The target is the recombination enhancement RecA-dependent nuclease from unclassified Caudoviricetes.

Its sequence: MNSKEKAHIEKVVSLGCVVCSELGIQDSPAEAHHIGNGTMGKKASNFEVIPLCPSHHRLGGYGVAVHAGRKAFESAYGTERGLLEIVLEKVNE

The starting nanobody, numbered sequentially along the chain: QLQLVESGGGLVQAGGSMRLSCAASRNFFLGIVGWHRQAPGKQRELVAKIYRNETDYADSVKGRFTISRDNTKNTVYLQMNSLKVEDTAVYYCAARKILSTSPYWGQGTQVTVSS

Structure prediction before any mutation:
Amino acid sequence: MNSKEKAHIEKVVSLGCVVCSELGIQDSPAEAHHIGNGTMGKKASNFEVIPLCPSHHRLGGYGVAVHAGRKAFESAYGTERGLLEIVLEKVNE
Amino acid sequence: QLQLVESGGGLVQAGGSMRLSCAASRNFFLGIVGWHRQAPGKQRELVAKIYRNETDYADSVKGRFTISRDNTKNTVYLQMNSLKVEDTAVYYCAARKILSTSPYWGQGTQVTVSS
Repeated sequence: MNSKEKAHIEKVVSLGCVVCSELGIQDSPAEAHHIGNGTMGKKASNFEVIPLCPSHHRLGGYGVAVHAGRKAFESAYGTERGLLEIVLEKVNE
Repeated sequence: QLQLVESGGGLVQAGGSMRLSCAASRNFFLGIVGWHRQAPGKQRELVAKIYRNETDYADSVKGRFTISRDNTKNTVYLQMNSLKVEDTAVYYCAARKILSTSPYWGQGTQVTVSS
């Protein structure tokens, strides 16, 4: 991972959890979640990352954590692409 | 800030139909979006609200009005059927985060129902 990608991921994570923020909870500490794996055998892009708190990323149950069920997560909180659009707009402010 | 623009209002005869649109400046899927209305000399009242796939309606409009959301267009609609003269009002779109009490308001669109 090059320095440009590192800086991008650090900025994204510093925003806090995008799901919490959109619900009205500020400053929820976040982890990087790479969205939508590329084609089979390809790495996910380091520029297609959304910040999720541990609960929404991996520790929450079905319908809360994206890792517990992506479709259920997206039904509850919006598509990974839709959340990415929000994040990229904030990064570019 | 989130900006909301209402459209679709105008003059319609009683018994008619009209659809209002509320276009948001960005994706606001996790927010509550609602339609309120204010007739001259009256207090603003909630008409309908939508949160994700859940809807709620004022008793006075149940069965006649339908709120819906198109997240690909960042737009919320109010389909108004069987309109009555009593539905005449300025209709406002409001949006808020579920854990916030501070809504964003549109500028309003006039709906006039003539007998």

Every structure and every effect described here rests on a computed prediction rather than a measurement.

The first step was Leu30Ile, in the binder's CDR1, and the predicted call was worse. Leu30 had rested against the target's Glu22, Leu23 and Tyr77. The isoleucine variant could not be placed reliably, so we can only infer that branching close to the backbone suited this spot less well. The starting sequence remained the working design.

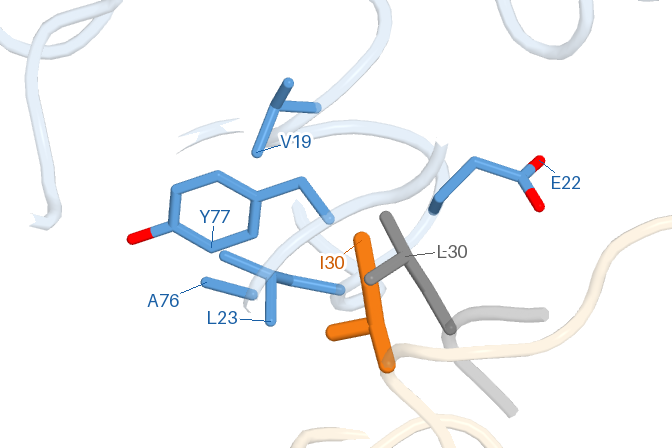
Leu30Ile beside target Glu22, Leu23 and Tyr77, with the old side chain gray, the new one orange and the target's residues blue. In every panel, a dashed line is a polar contact in that particular model; the text counts only contacts that most of the models share.

For the Arg52Phe variant, in CDR2, the interface was predicted to bind far worse. Arg52 had lain against target Ala76 and hydrogen-bonded to its backbone. A phenylalanine side chain cannot make that bond, which may explain the loss, though no dependable pose emerged to show it. Arginine stayed.

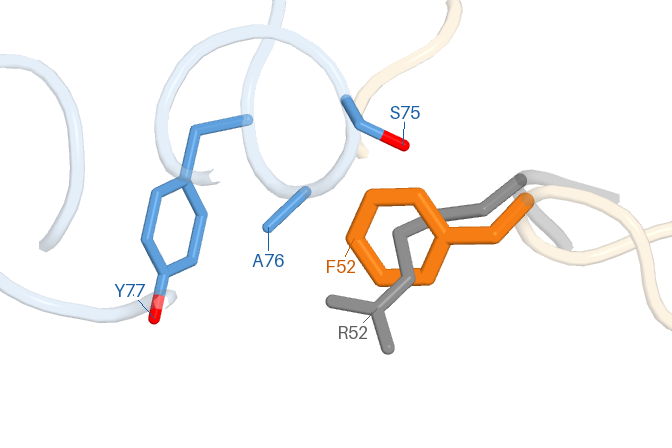
Arg52Phe, laid onto the earlier design's pose, near target Ser75, Ala76 and Tyr77.

Ile98Leu and Ser102Asp, together within CDR3, favored predicted binding. Either side chain at 98 touched target Leu23, and neither at 102 had a lasting contact with the target. Elsewhere, binder Arg26 picked up a contact with target Glu89. Those contacts did not clearly explain the gain, but both mutations entered the working design.

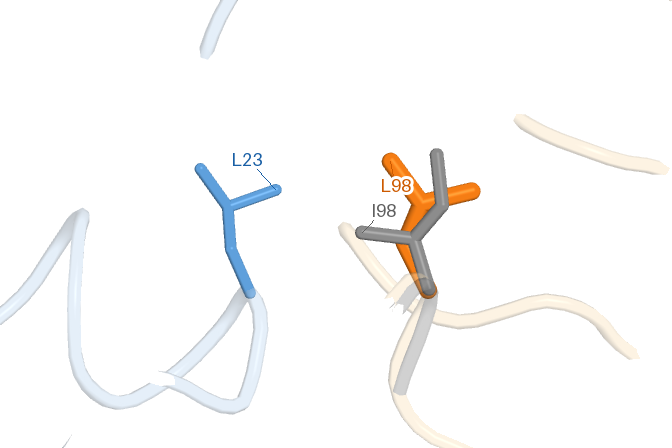
Ile98Leu next to target Leu23.

Introducing Asn27Tyr and Phe29Tyr into CDR1 raised predicted binding. Asn27 had reached only target Ile86, whereas the tyrosine spread across Gly78, Gly82 and Ile86 and hydrogen-bonded to the backbone of Thr79. Glycines leave the backbone exposed, offering a surface that plausibly suited a flat ring. Tyr29 kept phenylalanine's contacts with target Tyr77 and Gly78 and added Ser75, including a hydrogen bond to its backbone. Binder Arg26 also met target Ile86. The credit went to the pair, and both were carried forward.

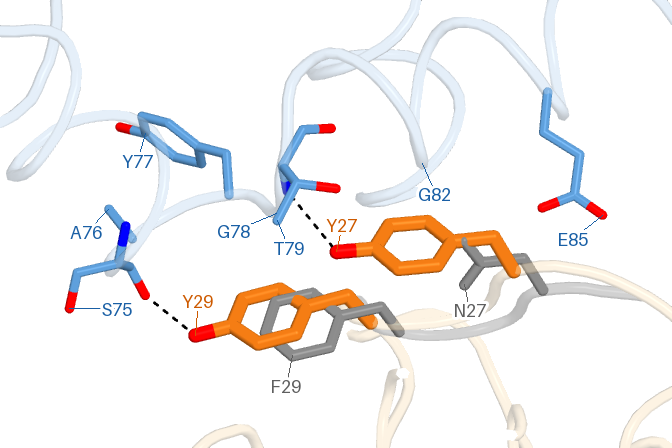
Asn27Tyr and Phe29Tyr with target Ser75, Tyr77, Gly78, Thr79 and Gly82.

With Tyr27Thr, the binder's modelled hold on the target loosened sharply. Threonine was probably too short to cover the target's Gly78, Gly82 and Ile86 as the ring had, although the variant's placement was too uncertain to tell. The working design kept Tyr27.

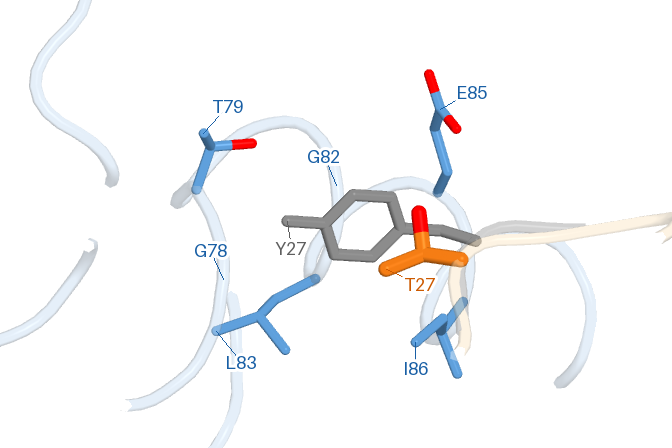
Tyr27Thr near target Gly78, Thr79, Gly82 and Ile86.

Next came Leu98Ile, and the computed call was essentially no difference. Isoleucine only grazed target Leu23, where leucine had sat snugly, while binder Arg52 gained a hydrogen bond to the backbone of target Ala76. Position 98 seemed to accept either isomer, which cautions against crediting leucine alone for the earlier CDR3 gain. Leu98 remained.

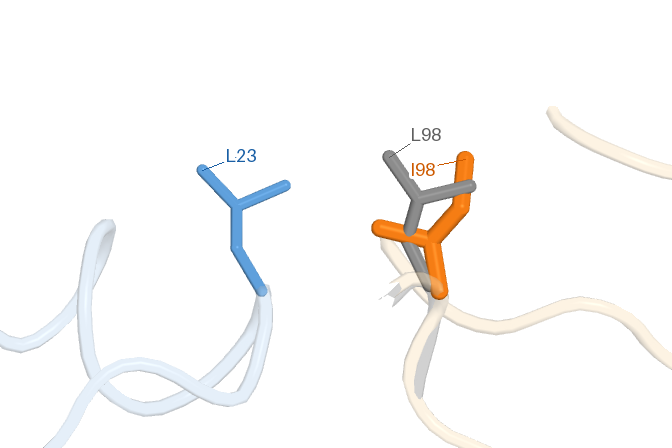
Leu98Ile alongside target Leu23.

For the Gly31Trp variant, in CDR1, the modelled interface bound better. Glycine had made no consistent contact, but tryptophan hydrogen-bonded to target Glu22, whose carboxylate is a natural partner for an indole NH. Hydrogen bonds also appeared from binder Arg52 to the backbone of target Ala76, and from the binder's framework Asn74 to target Glu85. The large side chain may therefore have helped seat the whole binder. Trp31 joined the working design.

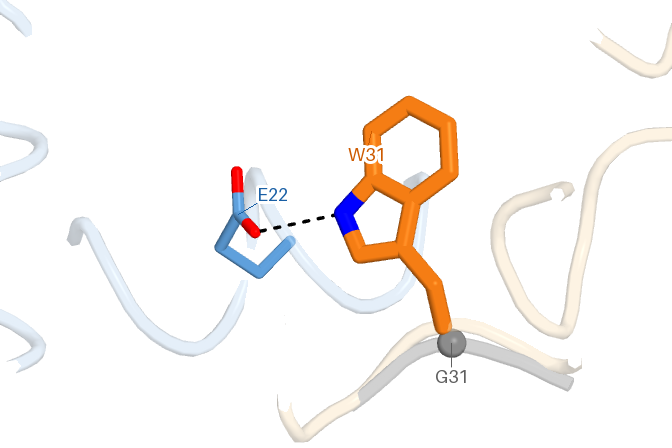
Gly31Trp and target Glu22.

Leu30Gln, within the same binding loop, disfavored predicted binding. Leucine had nestled among target Val19, Glu22, Leu23 and Tyr77. Glutamine lost Val19, though it added a hydrogen bond to the backbone of Tyr77. Binder Tyr29 and Lys97 gained contacts, but binder Tyr27 and Asn74 lost their bonds to target Glu85. Taken with the isoleucine result, this suggested that the largely nonpolar patch preferred both leucine's oily character and its shape. Leucine was retained.

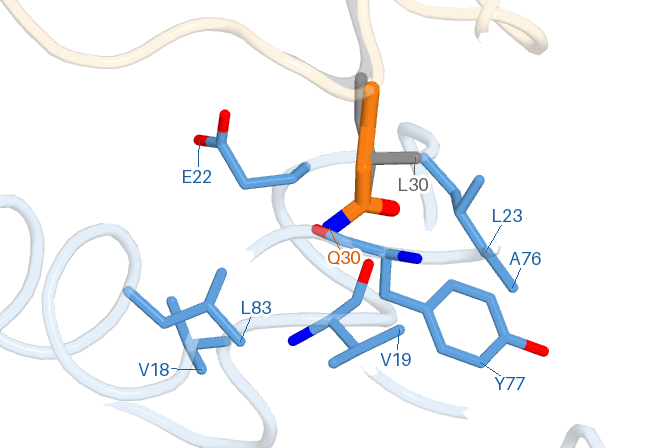
Leu30Gln among target Val19, Glu22, Leu23 and Tyr77.

Introducing Tyr27Asn with Leu98Tyr greatly lowered expected binding. Asn27 kept only target Ile86, giving up both glycines and the hydrogen bonds to Thr79 and Glu85. Tyr98, for all its size, scarcely reached target Leu23. Binder Arg26 also left target Ile86, and binder Asn74 lost its bond to Glu85. This step could not divide the cost between the mutations, and neither was kept.

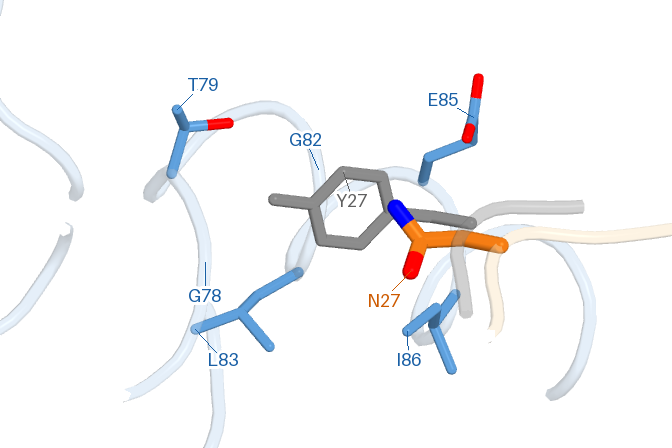
Tyr27Asn beside target Gly78, Thr79, Gly82, Glu85 and Ile86.

With Tyr27Thr and Trp31Asn, the predicted hold became much looser. Threonine still met target Gly82 and Ile86, but lost Gly78 and the bonds to Thr79 and Glu85. Asn31 merely brushed target Glu22, perhaps lacking the reach to bond as tryptophan had. Binder Asn74 again let go of target Glu85. Two large rings had given way to small polar groups, and the pair was set aside.

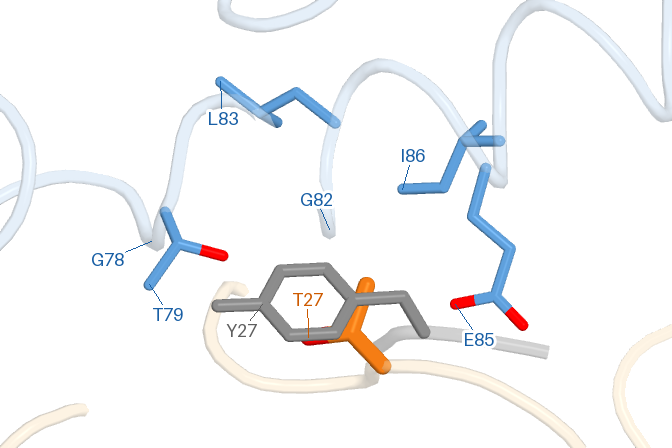
Tyr27Thr with target Gly78, Gly82, Glu85 and Ile86.

Then came Phe28Lys, in CDR1, where the predicted call was far worse. Phenylalanine had only skimmed target Glu22, and lysine found no stable partner, so direct contacts did not explain so large a drop. The neighboring binder Tyr27 did lose its backbone hydrogen bond to target Glu85, hinting that Phe28 supported the loop's shape. Phenylalanine stayed.

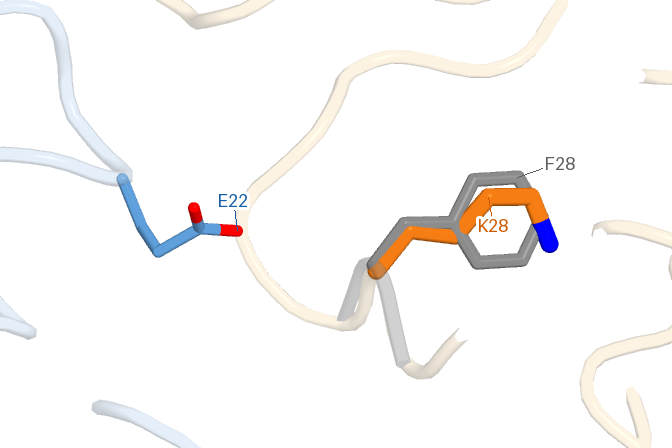
Phe28Lys near target Glu22.

For the variant carrying Tyr29Met and Leu99Val, the computed interface bound far worse. Methionine kept none of the tyrosine's contacts with target Ser75, Tyr77 and Gly78. In CDR3, Leu99 had lain along target Leu23, Gly24 and Ile25, with a backbone-to-backbone hydrogen bond to Leu23, while valine hardly touched even Gly24. Binder Arg26, Tyr27 and Arg52 lost contacts too, and binder Arg69 and Asn71 bonded to the target's backbone at Ser75 and Glu74, suggesting that the nanobody had shifted. Neither mutation could be blamed alone, and both were dropped.

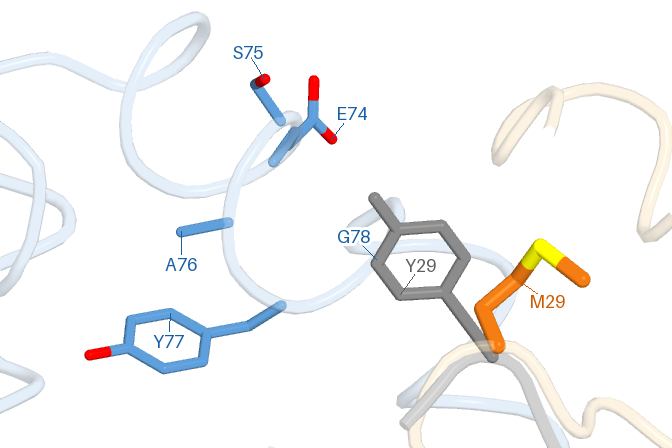
Tyr29Met along the target stretch from Glu74 to Gly78.

Tyr27His, within the binding region, strongly disfavored modelled binding. Histidine retained target Gly82 and Ile86, but not Gly78 or the bonds to Thr79 and Glu85, and binder Asn74 lost its own bond to Glu85. An aromatic ring alone was apparently not enough, and tyrosine's length and hydroxyl likely mattered. The working design was unchanged.

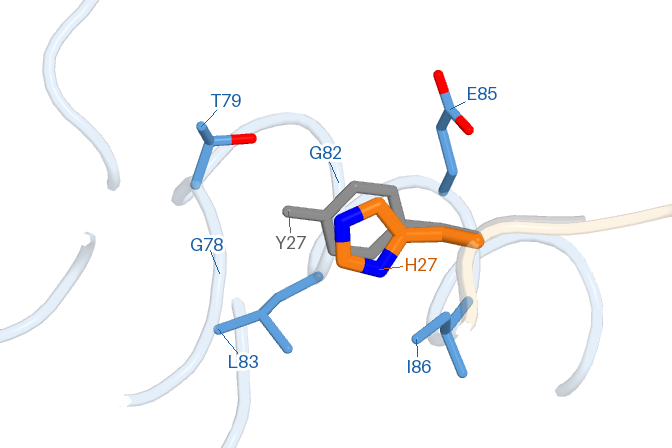
Tyr27His near target Gly78, Thr79, Gly82 and Ile86.

Introducing Tyr29Phe and Arg52Gln left predicted binding roughly intact. Phenylalanine lost the hydrogen bond to target Ser75, but stayed on Tyr77 and Gly78 and added Ala76. Glutamine preserved the bond to the backbone of target Ala76, without arginine's packing. Unless opposing effects cancelled, the ring at 29 mattered more than its hydroxyl, and a donor at 52 more than a charge. The working design kept Tyr29 and Arg52.

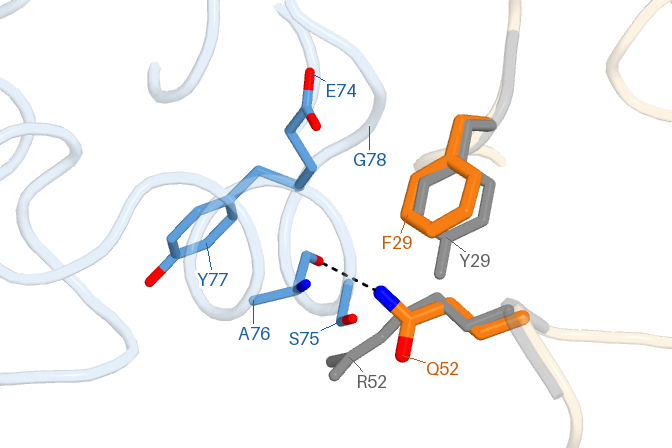
Tyr29Phe and Arg52Gln beside target Ser75, Ala76, Tyr77 and Gly78.

With Arg26Leu and Tyr29Leu, the expected hold loosened greatly. Arg26 had formed a salt bridge with target Glu22 and leaned on Ile86 and Glu89, while Tyr29 had covered target Tyr77 and Gly78. Leucines supplied neither the charge nor the ring. No trustworthy pose resulted, so either loss or both could have been responsible. Neither mutation was adopted.

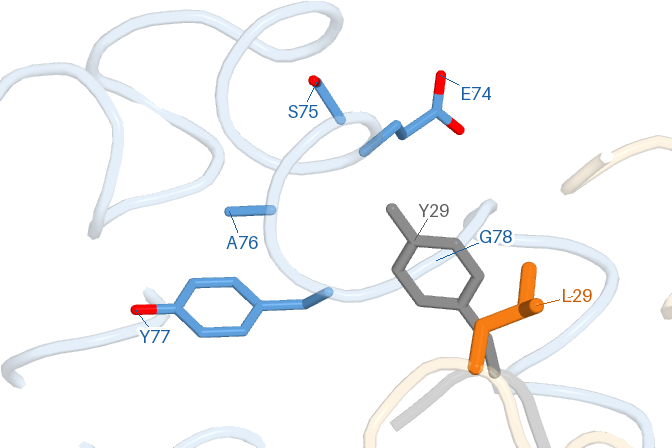
Tyr29Leu with target Ser75, Tyr77 and Gly78.

Tyr27Asn on its own drew a predicted call of far worse. Its contacts again shrank to target Ile86, and binder Asn74 lost its bond to target Glu85. This isolated a change previously made alongside Leu98Tyr: replacing the tyrosine was enough for a large drop, presumably through the lost packing and hydrogen bonds. Tyr27 stayed.

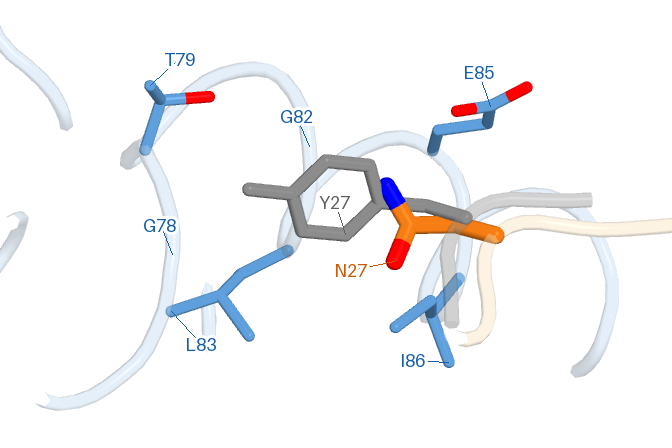
Tyr27Asn among target Gly78, Thr79, Gly82, Glu85 and Ile86.

For the Leu99Ser variant, the interface was predicted to bind worse. Serine kept the main-chain hydrogen bond with target Leu23, still touched Gly24, and added bonds to the backbones of both. It gave up leucine's packing against target Leu23 and Ile25, however, and the extra polar bonds seemingly could not repay that nonpolar contact. Leu99 was kept.

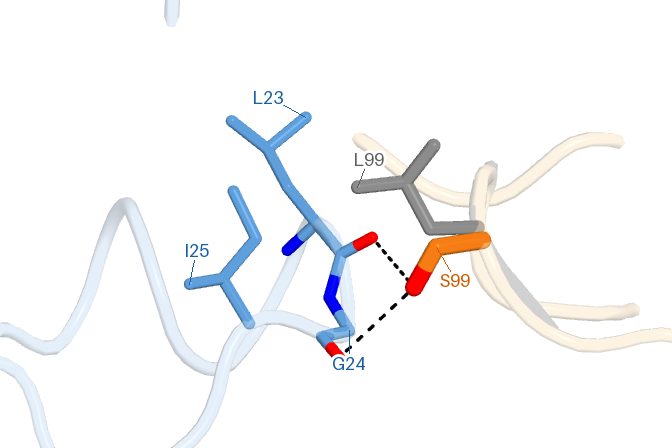
Leu99Ser beside target Leu23, Gly24 and Ile25.

The best design overall thus carried Asn27Tyr, Phe29Tyr, Gly31Trp, Ile98Leu and Ser102Asp. Its predicted binding was far better than that of the start, and its interface was modelled with confidence.

Its sequence: QLQLVESGGGLVQAGGSMRLSCAASRYFYLWIVGWHRQAPGKQRELVAKIYRNETDYADSVKGRFTISRDNTKNTVYLQMNSLKVEDTAVYYCAARKLLSTDPYWGQGTQVTVSS

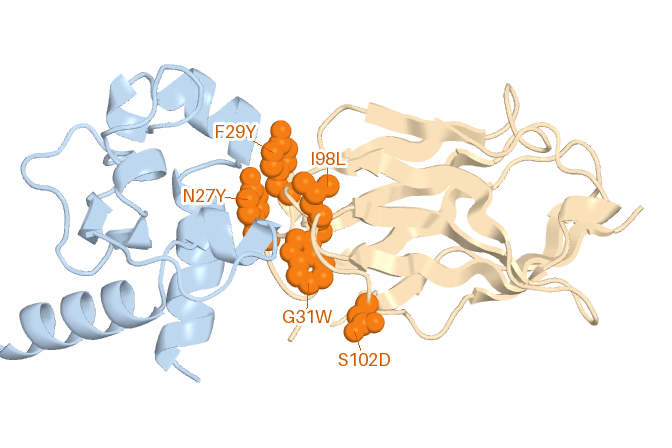
The whole final complex, with the target pale blue, the binder pale orange and the side chains that differ from the start as orange spheres.

So what did this target want from a binder? The predictions favored an interface led by CDR1. That meant tyrosine at 27 across the target's Gly78, Gly82 and Ile86, an aromatic ring at 29 against target Tyr77, and leucine at 30 in the patch around target Val19 and Leu23. Tryptophan at 31 was favored for engaging target Glu22, which binder Arg26 also held, though that arginine was never tested alone. Beyond CDR1, the predictions favored a hydrogen-bond donor at 52 for the backbone of target Ala76, leucine or isoleucine at 98, and leucine at 99 against target Leu23 and Ile25.

They argued against smaller side chains at binder position 27, lysine in place of Phe28, isoleucine at 30 and phenylalanine at 52. They also argued against trading the leucines at 30 and 99 for polar residues, even ones that made new hydrogen bonds.